# A two-helix minibinder against a DUF4303 protein

Let's start with a tyrosine. It sits in a helix of our target, a DUF4303 domain-containing protein from Cytophagales, between an arginine and another tyrosine. Its ring offers a surface to pack against, and its hydroxyl can hydrogen bond. Our 63-residue minibinder lays its first helix across it, with a second helix alongside.

Here is the target: MNDFMAVFYDAGFSCPTQEDAQTITQFFQNKTCVLSNQHSLTFDCSVNFYKHEWFASIHPIGMAWGSPETNIKLLEEKMIHEIGQLLYDILQQQTTWKYYYGIFHAEAHERIMEDELLVELLEDYEKEYLTEEDVAGSFERYYTGLVLDVSLAEALNIRQVFDDFNTQYCWISYSGF

And here is the starting binder: MKRAAKRLLLYFRRYNDNKQRFHKAVREGASKEEIREAYRKKQRSKGIFRKVHVQYKKAREEQ

Predicted starting complex, target first:
Amino acid sequence: MNDFMAVFYDAGFSCPTQEDAQTITQFFQNKTCVLSNQHSLTFDCSVNFYKHEWFASIHPIGMAWGSPETNIKLLEEKMIHEIGQLLYDILQQQTTWKYYYGIFHAEAHERIMEDELLVELLEDYEKEYLTEEDVAGSFERYYTGLVLDVSLAEALNIRQVFDDFNTQYCWISYSGF
Amino acid sequence: MKRAAKRLLLYFRRYNDNKQRFHKAVREGASKEEIREAYRKKQRSKGIFRKVHVQYKKAREEQ
Repeated sequence: MNDFMAVFYDAGFSCPTQEDAQTITQFFQNKTCVLSNQHSLTFDCSVNFYKHEWFASIHPIGMAWGSPETNIKLLEEKMIHEIGQLLYDILQQQTTWKYYYGIFHAEAHERIMEDELLVELLEDYEKEYLTEEDVAGSFERYYTGLVLDVSLAEALNIRQVFDDFNTQYCWISYSGF
Repeated sequence: MKRAAKRLLLYFRRYNDNKQRFHKAVREGASKEEIREAYRKKQRSKGIFRKVHVQYKKAREEQ
């Protein structure tokens, strides 16, 4: 089995402190969600330090391709949408969690941690090296479901690209969840 | 810096398009050979993107 061919769905969060990341993982560590197909969904959670940020990773167990853990029923489009809606409903209710940005996506850690590009993209926009069209097009195509701290979005003058999520966060809406 | 930022974004898009194609091939149960080819394309574009990213960081330091 080759780990490079396995694909995992995660909710991933970049946090300012270890405690902030642990708050998120601790919430999911003890959670069980019963899905419409009667599956009892549980989560494999971790916190990692990468460069200058603490990354919380929330993996819905079974949402993987190419691994022994694969549960093909959870990878049907209908179920991906249901699980995504469940996760984003939880996130919308959490106004006291502290993270810079988060997303539910296939290989979310690559999208957020390895893609230092998110910060650089936002900074290049703020410095006018990129246009709003450059940034918004990239968000719509590659960052659907991205949840961003409203204060950070406002400081970077990018808030208008995002939709309301809750009092603390804005996001790139994903109607297909 | 505008040129460097646009170039970085171009190769980021190419890499992420290939990553999306790989994930789609895996999710939809394409043949093993199709999945391997999509993975190879993903990895090639990742390598090119990483090199462009290094060049971008050097240009940024020279500001």

Every structure and outcome you'll meet is computed, with binding predicted from modelled interfaces and never measured. That tyrosine is target Tyr142. All changes are in the binder, and each variant is compared with the parent sequence, our best design up to that point.

## Around target Trp65

With Phe22→Tyr and Arg27→Ile, the binder is predicted to bind more tightly. Both sit in the first helix. Position 22 trades packing against target Met5 and Val7 for a hydrogen bond to the Met5 backbone, something phenylalanine's ring cannot offer. Ile27 still meets target Trp65, now with a wholly nonpolar side chain. Either could be helping, and both enter the parent sequence.

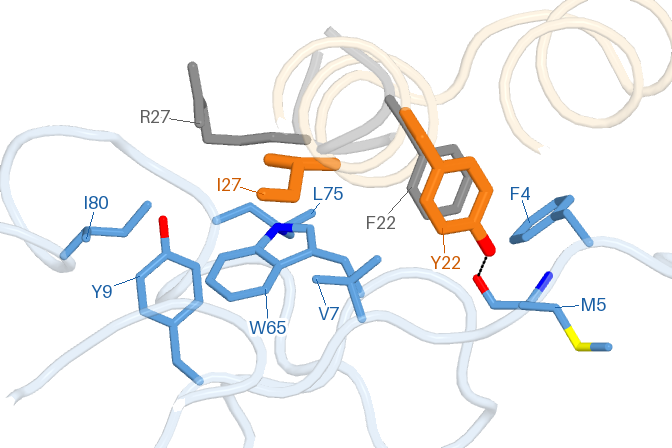
Arg27→Ile and Phe22→Tyr near target Met5, Val7 and Trp65, with old side chains gray, new ones orange and target residues blue. Here and below, any dashes link polar atoms that lie close in one sampled model; some don't hold up in repeat predictions, and the text doesn't count them.

Relative to that parent, Ile27→Leu with Arg36→Ala weakens the predicted association. Leucine keeps target Trp65 and even reaches Leu75, but Ala36, in the second helix, gives up a salt bridge to target Asp3. That loss or leucine's different shape may be responsible. We keep the parent.

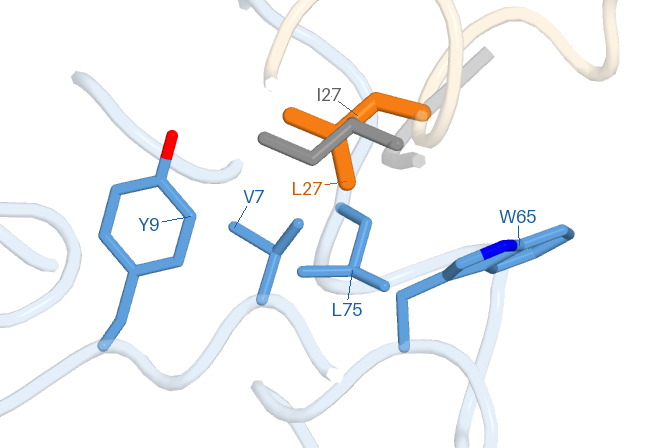
Ile27→Leu beside target Val7, Tyr9, Trp65 and Leu75.

For Arg13→Glu with Ile27→Ala, the computed change in binding is a decrease. Arg13, in the first helix, hydrogen bonds to target Ser138 and the backbone of Asp134. Glutamate loses both bonds, though it still lies against Tyr142, and brings negative charge near an aspartate. Ala27 also offers target Trp65 less surface. Neither stays.

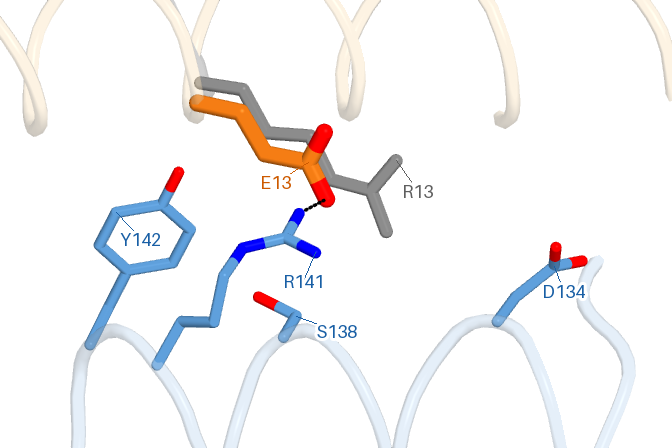
Arg13→Glu with target Asp134, Ser138, Arg141 and Tyr142.

With Met1→Trp and Val26→Ile, the binder is expected to grip far worse, and no reliable complex emerges. In the parent, the terminal Met1 rests on target Tyr129, and Val26 on target Val7 and Trp65. Both replacements are larger, so crowding is possible, but we cannot locate the trouble. The parent stands.

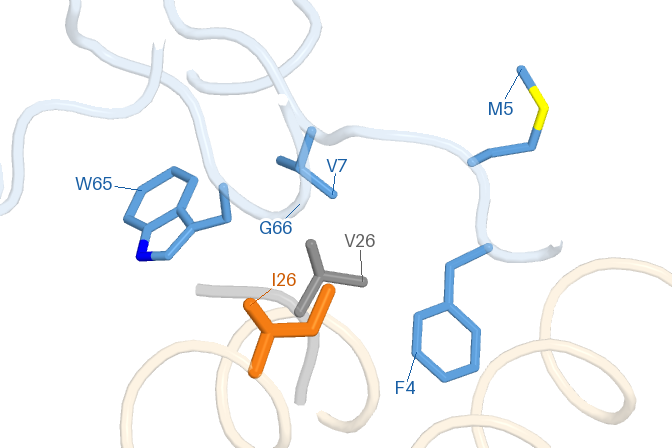
Val26→Ile near target Val7, Trp65 and Gly66.

## The charged flanks

Our model estimates that Lys6→Gly with Arg60→Asn greatly diminishes binding. The parent has salt bridges from Lys6 to target Asp134 and from Arg60, late in the second helix, to target Glu123. Both charges disappear, and glycine may also loosen the first helix. With no dependable placement to inspect, that remains inference, and we drop the pair.

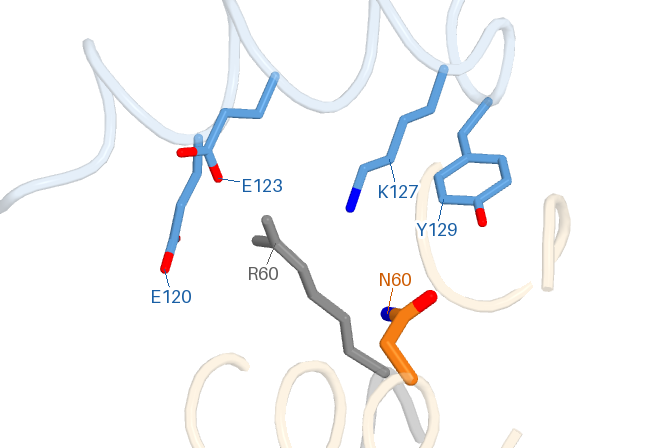
Arg60→Asn, laid onto the earlier design's pose, near target Glu120, Glu123, Lys127 and Tyr129.

With Lys6→Glu, Asp17→Tyr, Lys19→Arg and Tyr39→Trp, the binder appears, in prediction, to bind much less tightly. Its position is uncertain, so we reason from the parent. Glu6 would face a like charge in target Asp134, and Tyr17 cannot keep the salt bridge to target Arg141. Arg19 preserves the charge facing target Glu110, while Tyr39 had only grazed target Met5. The charge losses are plausible causes, and we discard this variant.

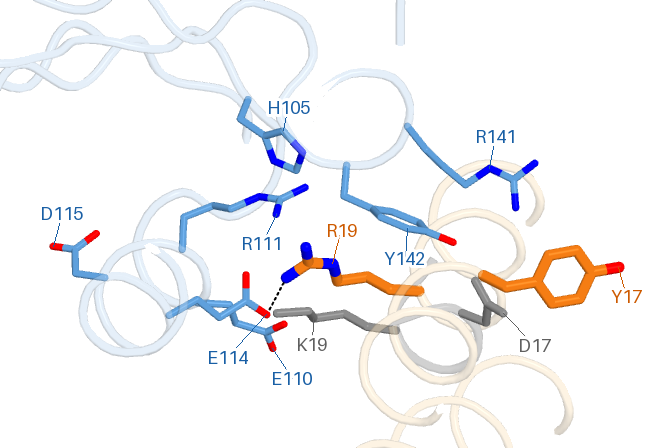
Lys19→Arg and Asp17→Tyr near target Glu110, Arg111, Arg141 and Tyr142.

Against the parent, Ile35→Tyr, Arg36→Tyr, Tyr39→Leu and Tyr56→Lys sharply weaken the predicted association. All lie in the second helix. The first three reshape the face toward target Asp3, Phe4 and Met5, and the fourth removes a tyrosine that both touches and hydrogen bonds to target Asp124. No trustworthy arrangement remains to help us assign blame, and none is carried forward.

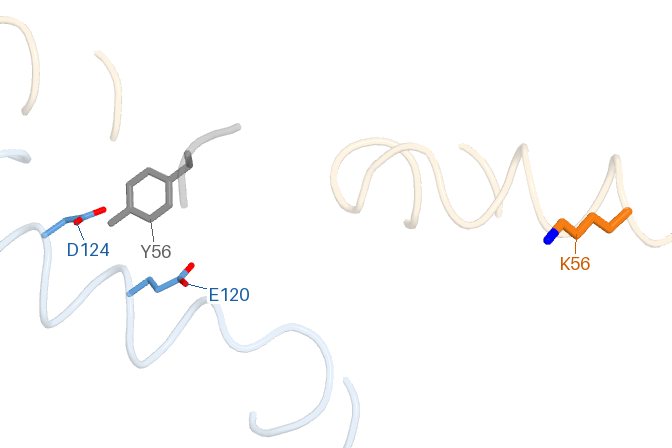
Tyr56→Lys, laid onto the earlier design's pose, beside target Glu120 and Asp124.

## From target Val7 and Glu110 to Tyr129

The predicted effect of His23→Tyr with Ile27→Ala is a drop in binding. Tyr23 retains histidine's contacts with target Val7, Ala106 and Glu107, and adds a hydrogen bond to Glu110, so its contacts don't explain the result. Ala27 has now appeared in two disfavored variants, suggesting that target Trp65 prefers more bulk. The parent stays.

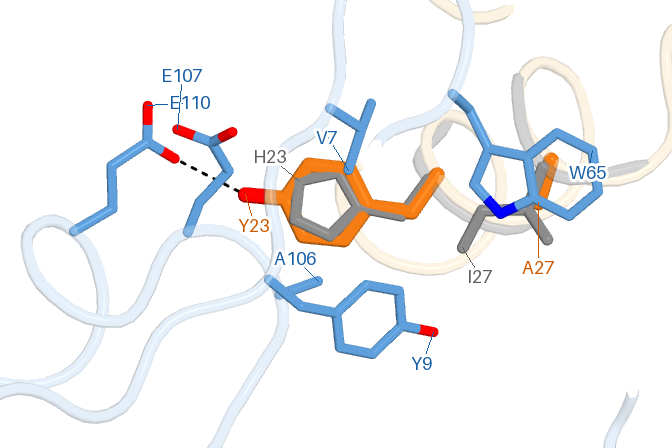
His23→Tyr and Ile27→Ala near target Val7, Trp65, Ala106, Glu107 and Glu110.

With Lys6→Leu and Lys19→Gly, the modelled grip is worse. Leu6 nestles against target Leu130 and Asp134 but cannot form a salt bridge. Gly19 loses the bridge to target Glu110 and may destabilize the helix. The new nonpolar contact seemingly fails to cover those costs, so we keep both lysines.

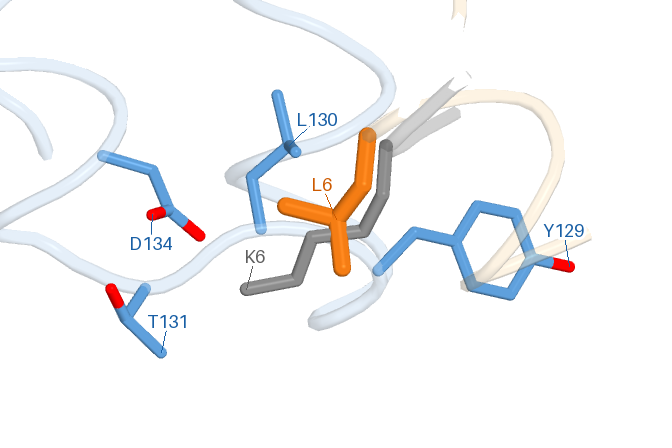
Lys6→Leu beside target Leu130, Thr131 and Asp134.

Our model estimates that Lys42→Arg with Arg60→Lys boosts binding. In the second helix, Lys42 only brushed target Glu110, whereas arginine's longer, broader side chain forms salt bridges with both Glu107 and Glu110. Lys60 keeps the bridge to target Glu123 and no longer crowds the like charge of Lys127. Both plausibly contribute, and this becomes the parent. Notice that Arg36 loses its bridge to target Asp3, so that contact looks dispensable.

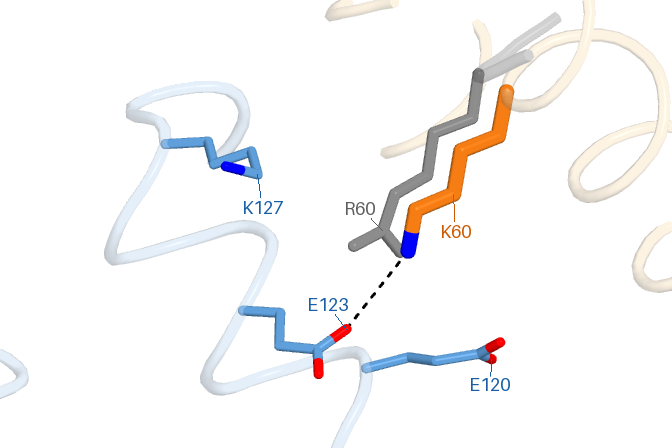
Arg60→Lys with target Glu120, Glu123 and Lys127.

With Met1→Arg and Ile27→Arg, the binder is predicted to bind far less tightly and finds no convincing position. Ile27 had been lying against target Val7, Tyr9, Trp65 and Glu77, a largely nonpolar patch. Yet the starting binder tolerated arginine there. Suspicion therefore also falls on losing Met1 from target Tyr129, since both replacements of Met1 accompany large setbacks. We keep neither.

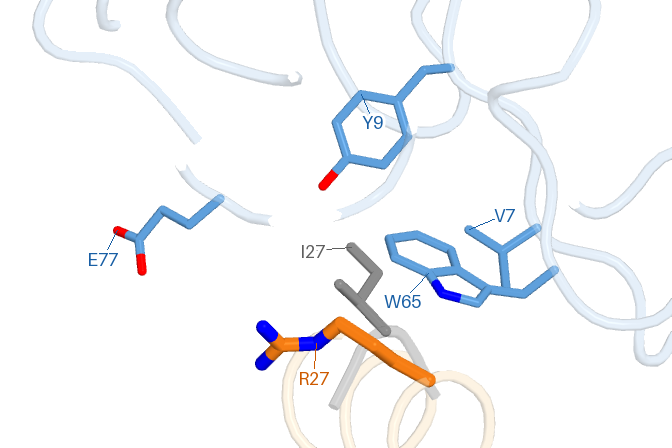
Ile27→Arg near target Val7, Tyr9, Trp65 and Glu77.

## The face running past target Leu130 and Tyr142

Compared with the parent, Ala5→Phe and Arg50→Gln weaken the computed association. Phe5, early in the first helix, reaches target Leu121 as well as Leu130, but the binder's neighboring Lys2 and Lys6 lose their hold on target Tyr129 and Asp134, respectively. Perhaps the ring displaces them. Neutral Gln50 also forfeits a salt bridge to target Asp115. The parent is unchanged.

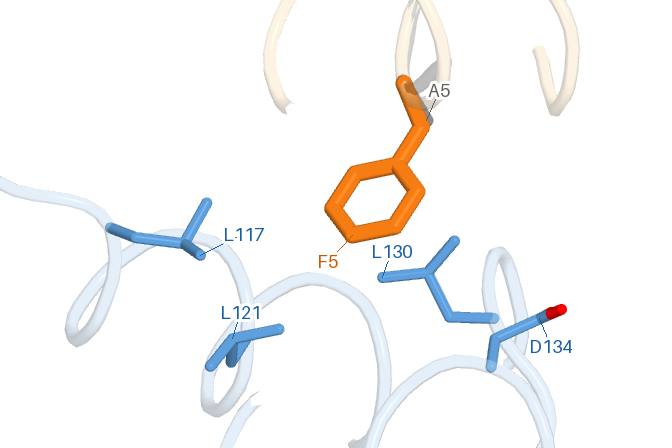
Ala5→Phe, with the old binder laid onto the new pose, near target Leu117, Leu121, Leu130 and Asp134.

For Arg13→Tyr, Arg36→Ser, Arg42→Lys and Lys46→Arg, predicted binding goes down. Tyr13 keeps target Ser138 and Tyr142 but loses the bond to the Asp134 backbone. Lys42 surrenders the bridges to target Glu107 and Glu110, and Arg46 loses lysine's bridge to target Asp115. Position 36 had no stable partner to lose. Equal charge, it seems, does not make lysine and arginine interchangeable. We set this variant aside.

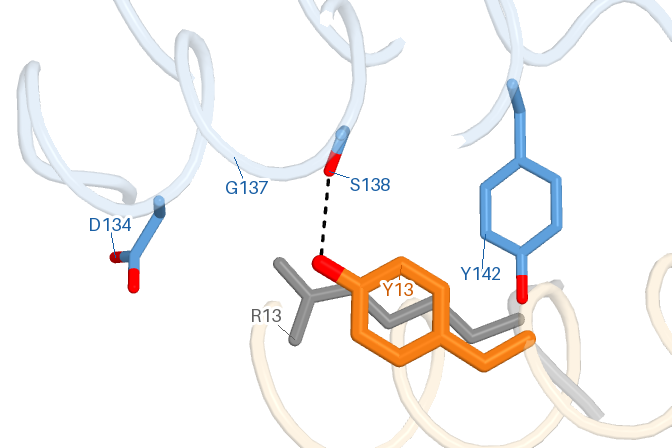
Arg13→Tyr with target Asp134, Gly137, Ser138 and Tyr142.

With Asn16→Met and Gln20→Asn, the binder is expected to grip better. Mid-helix, methionine gives up hydrogen bonds to target Arg111 and Glu116 and packs against Arg111 and Tyr142. The shorter Asn20 leaves target Tyr142 and the Arg141 backbone to hydrogen bond with Arg111. They may be dividing the work, one supplying nonpolar surface and the other the polar partner. Both join the parent.

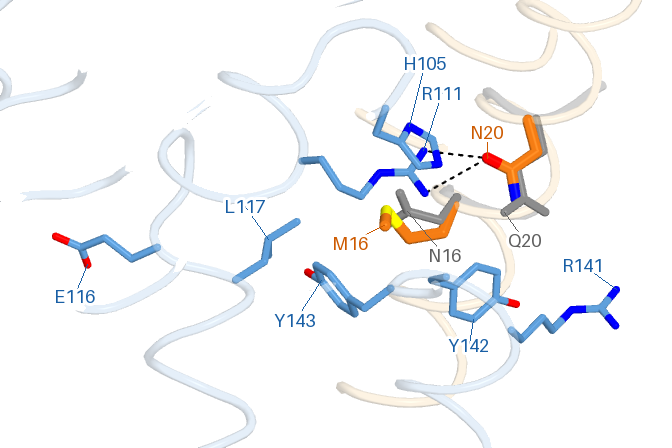
Asn16→Met and Gln20→Asn among target Arg111, Glu116, Arg141, Tyr142 and Tyr143.

Our model estimates that Arg13→Asn with Glu28→His diminishes binding. His28 removes a like-charge pairing with target Glu77, which ought to help. Asn13 holds on to target Ser138 and Tyr142 but misses the Asp134 backbone. Every replacement of Arg13 loses that bond, hinting that arginine's reach matters, though none was tested alone. We stay with the parent.

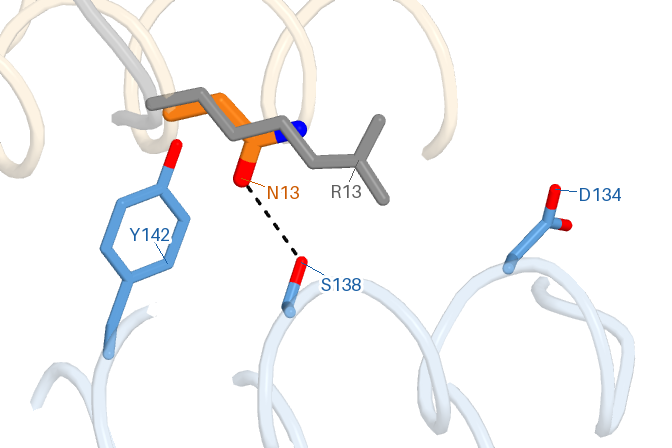
Arg13→Asn beside target Asp134, Ser138 and Tyr142.

With Ala4→Pro, Tyr39→Trp, Lys60→Leu and Glu62→Ala, the binder is predicted to bind more tightly. Positions 4 and 62 have no lasting target contact before or after. Trp39 meets target Phe4, as tyrosine did, with a larger ring. Leu60 abandons salt bridges to target Glu120, Glu123 and Asp124 to lie against Tyr129. We cannot divide the credit, but neither Trp39 nor an uncharged position 60 is enough by itself to explain the earlier setbacks. All four are kept.

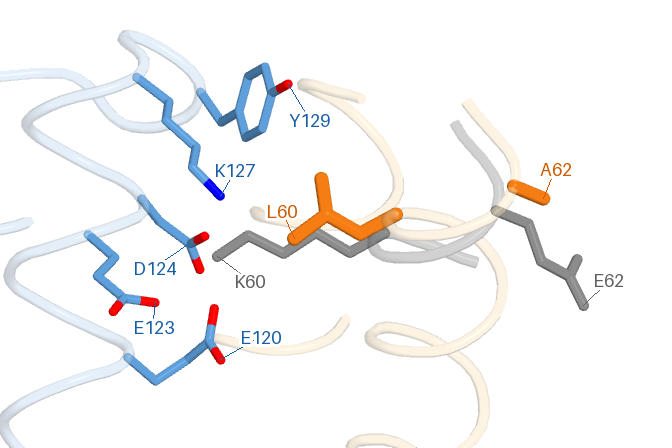
Lys60→Leu and Glu62→Ala, with target Glu120, Glu123, Asp124, Lys127 and Tyr129.

## What this target wants

That variant is our best overall, with a confidently modelled interface and predicted binding far better than at the start.

Its sequence is: MKRPAKRLLLYFRRYMDNKNRYHKAVIEGASKEEIREAWRKRQRSKGIFRKVHVQYKKALEAQ

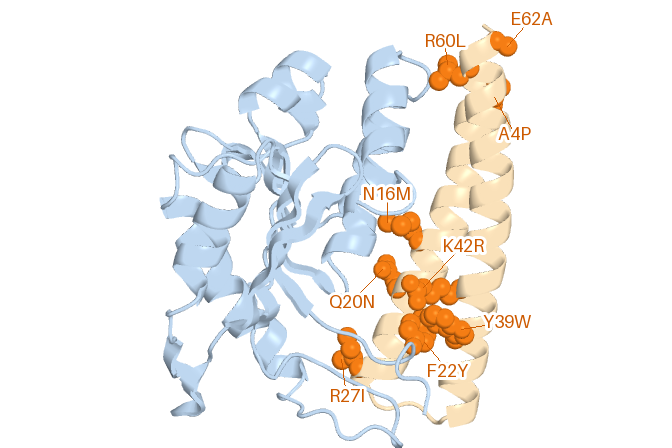
The whole final complex, with the target pale blue, the binder pale orange and side chains that differ from the start as orange spheres.

The predictions favor a first helix that surrounds target Tyr142. Binder Phe12 and Met16 supply nonpolar surface, Arg13 reaches target Ser138 and the Asp134 backbone, Asp17 pairs with target Arg141, and Asn20 bonds to target Arg111.

On one side, they favor binder Val26 and Ile27 against target Val7 and Trp65, Tyr22 bonding to the target's Met5 backbone, and an aromatic at binder position 39 against target Phe4. On the other, binder Met1, a small Ala5 and Leu60 gather around target Tyr129.

The target's acidic residues suit well-placed partners: binder Lys6 for Asp134, Arg42 for Glu110, Arg50 for Asp115, and His53 and Tyr56 for Glu120 and Asp124.

Because changes always came in groups, the cautions are inferences. The predictions disfavor replacing binder Met1, Lys6 or Arg13, shrinking position 27 to alanine, enlarging position 5 and putting glycine in the first helix.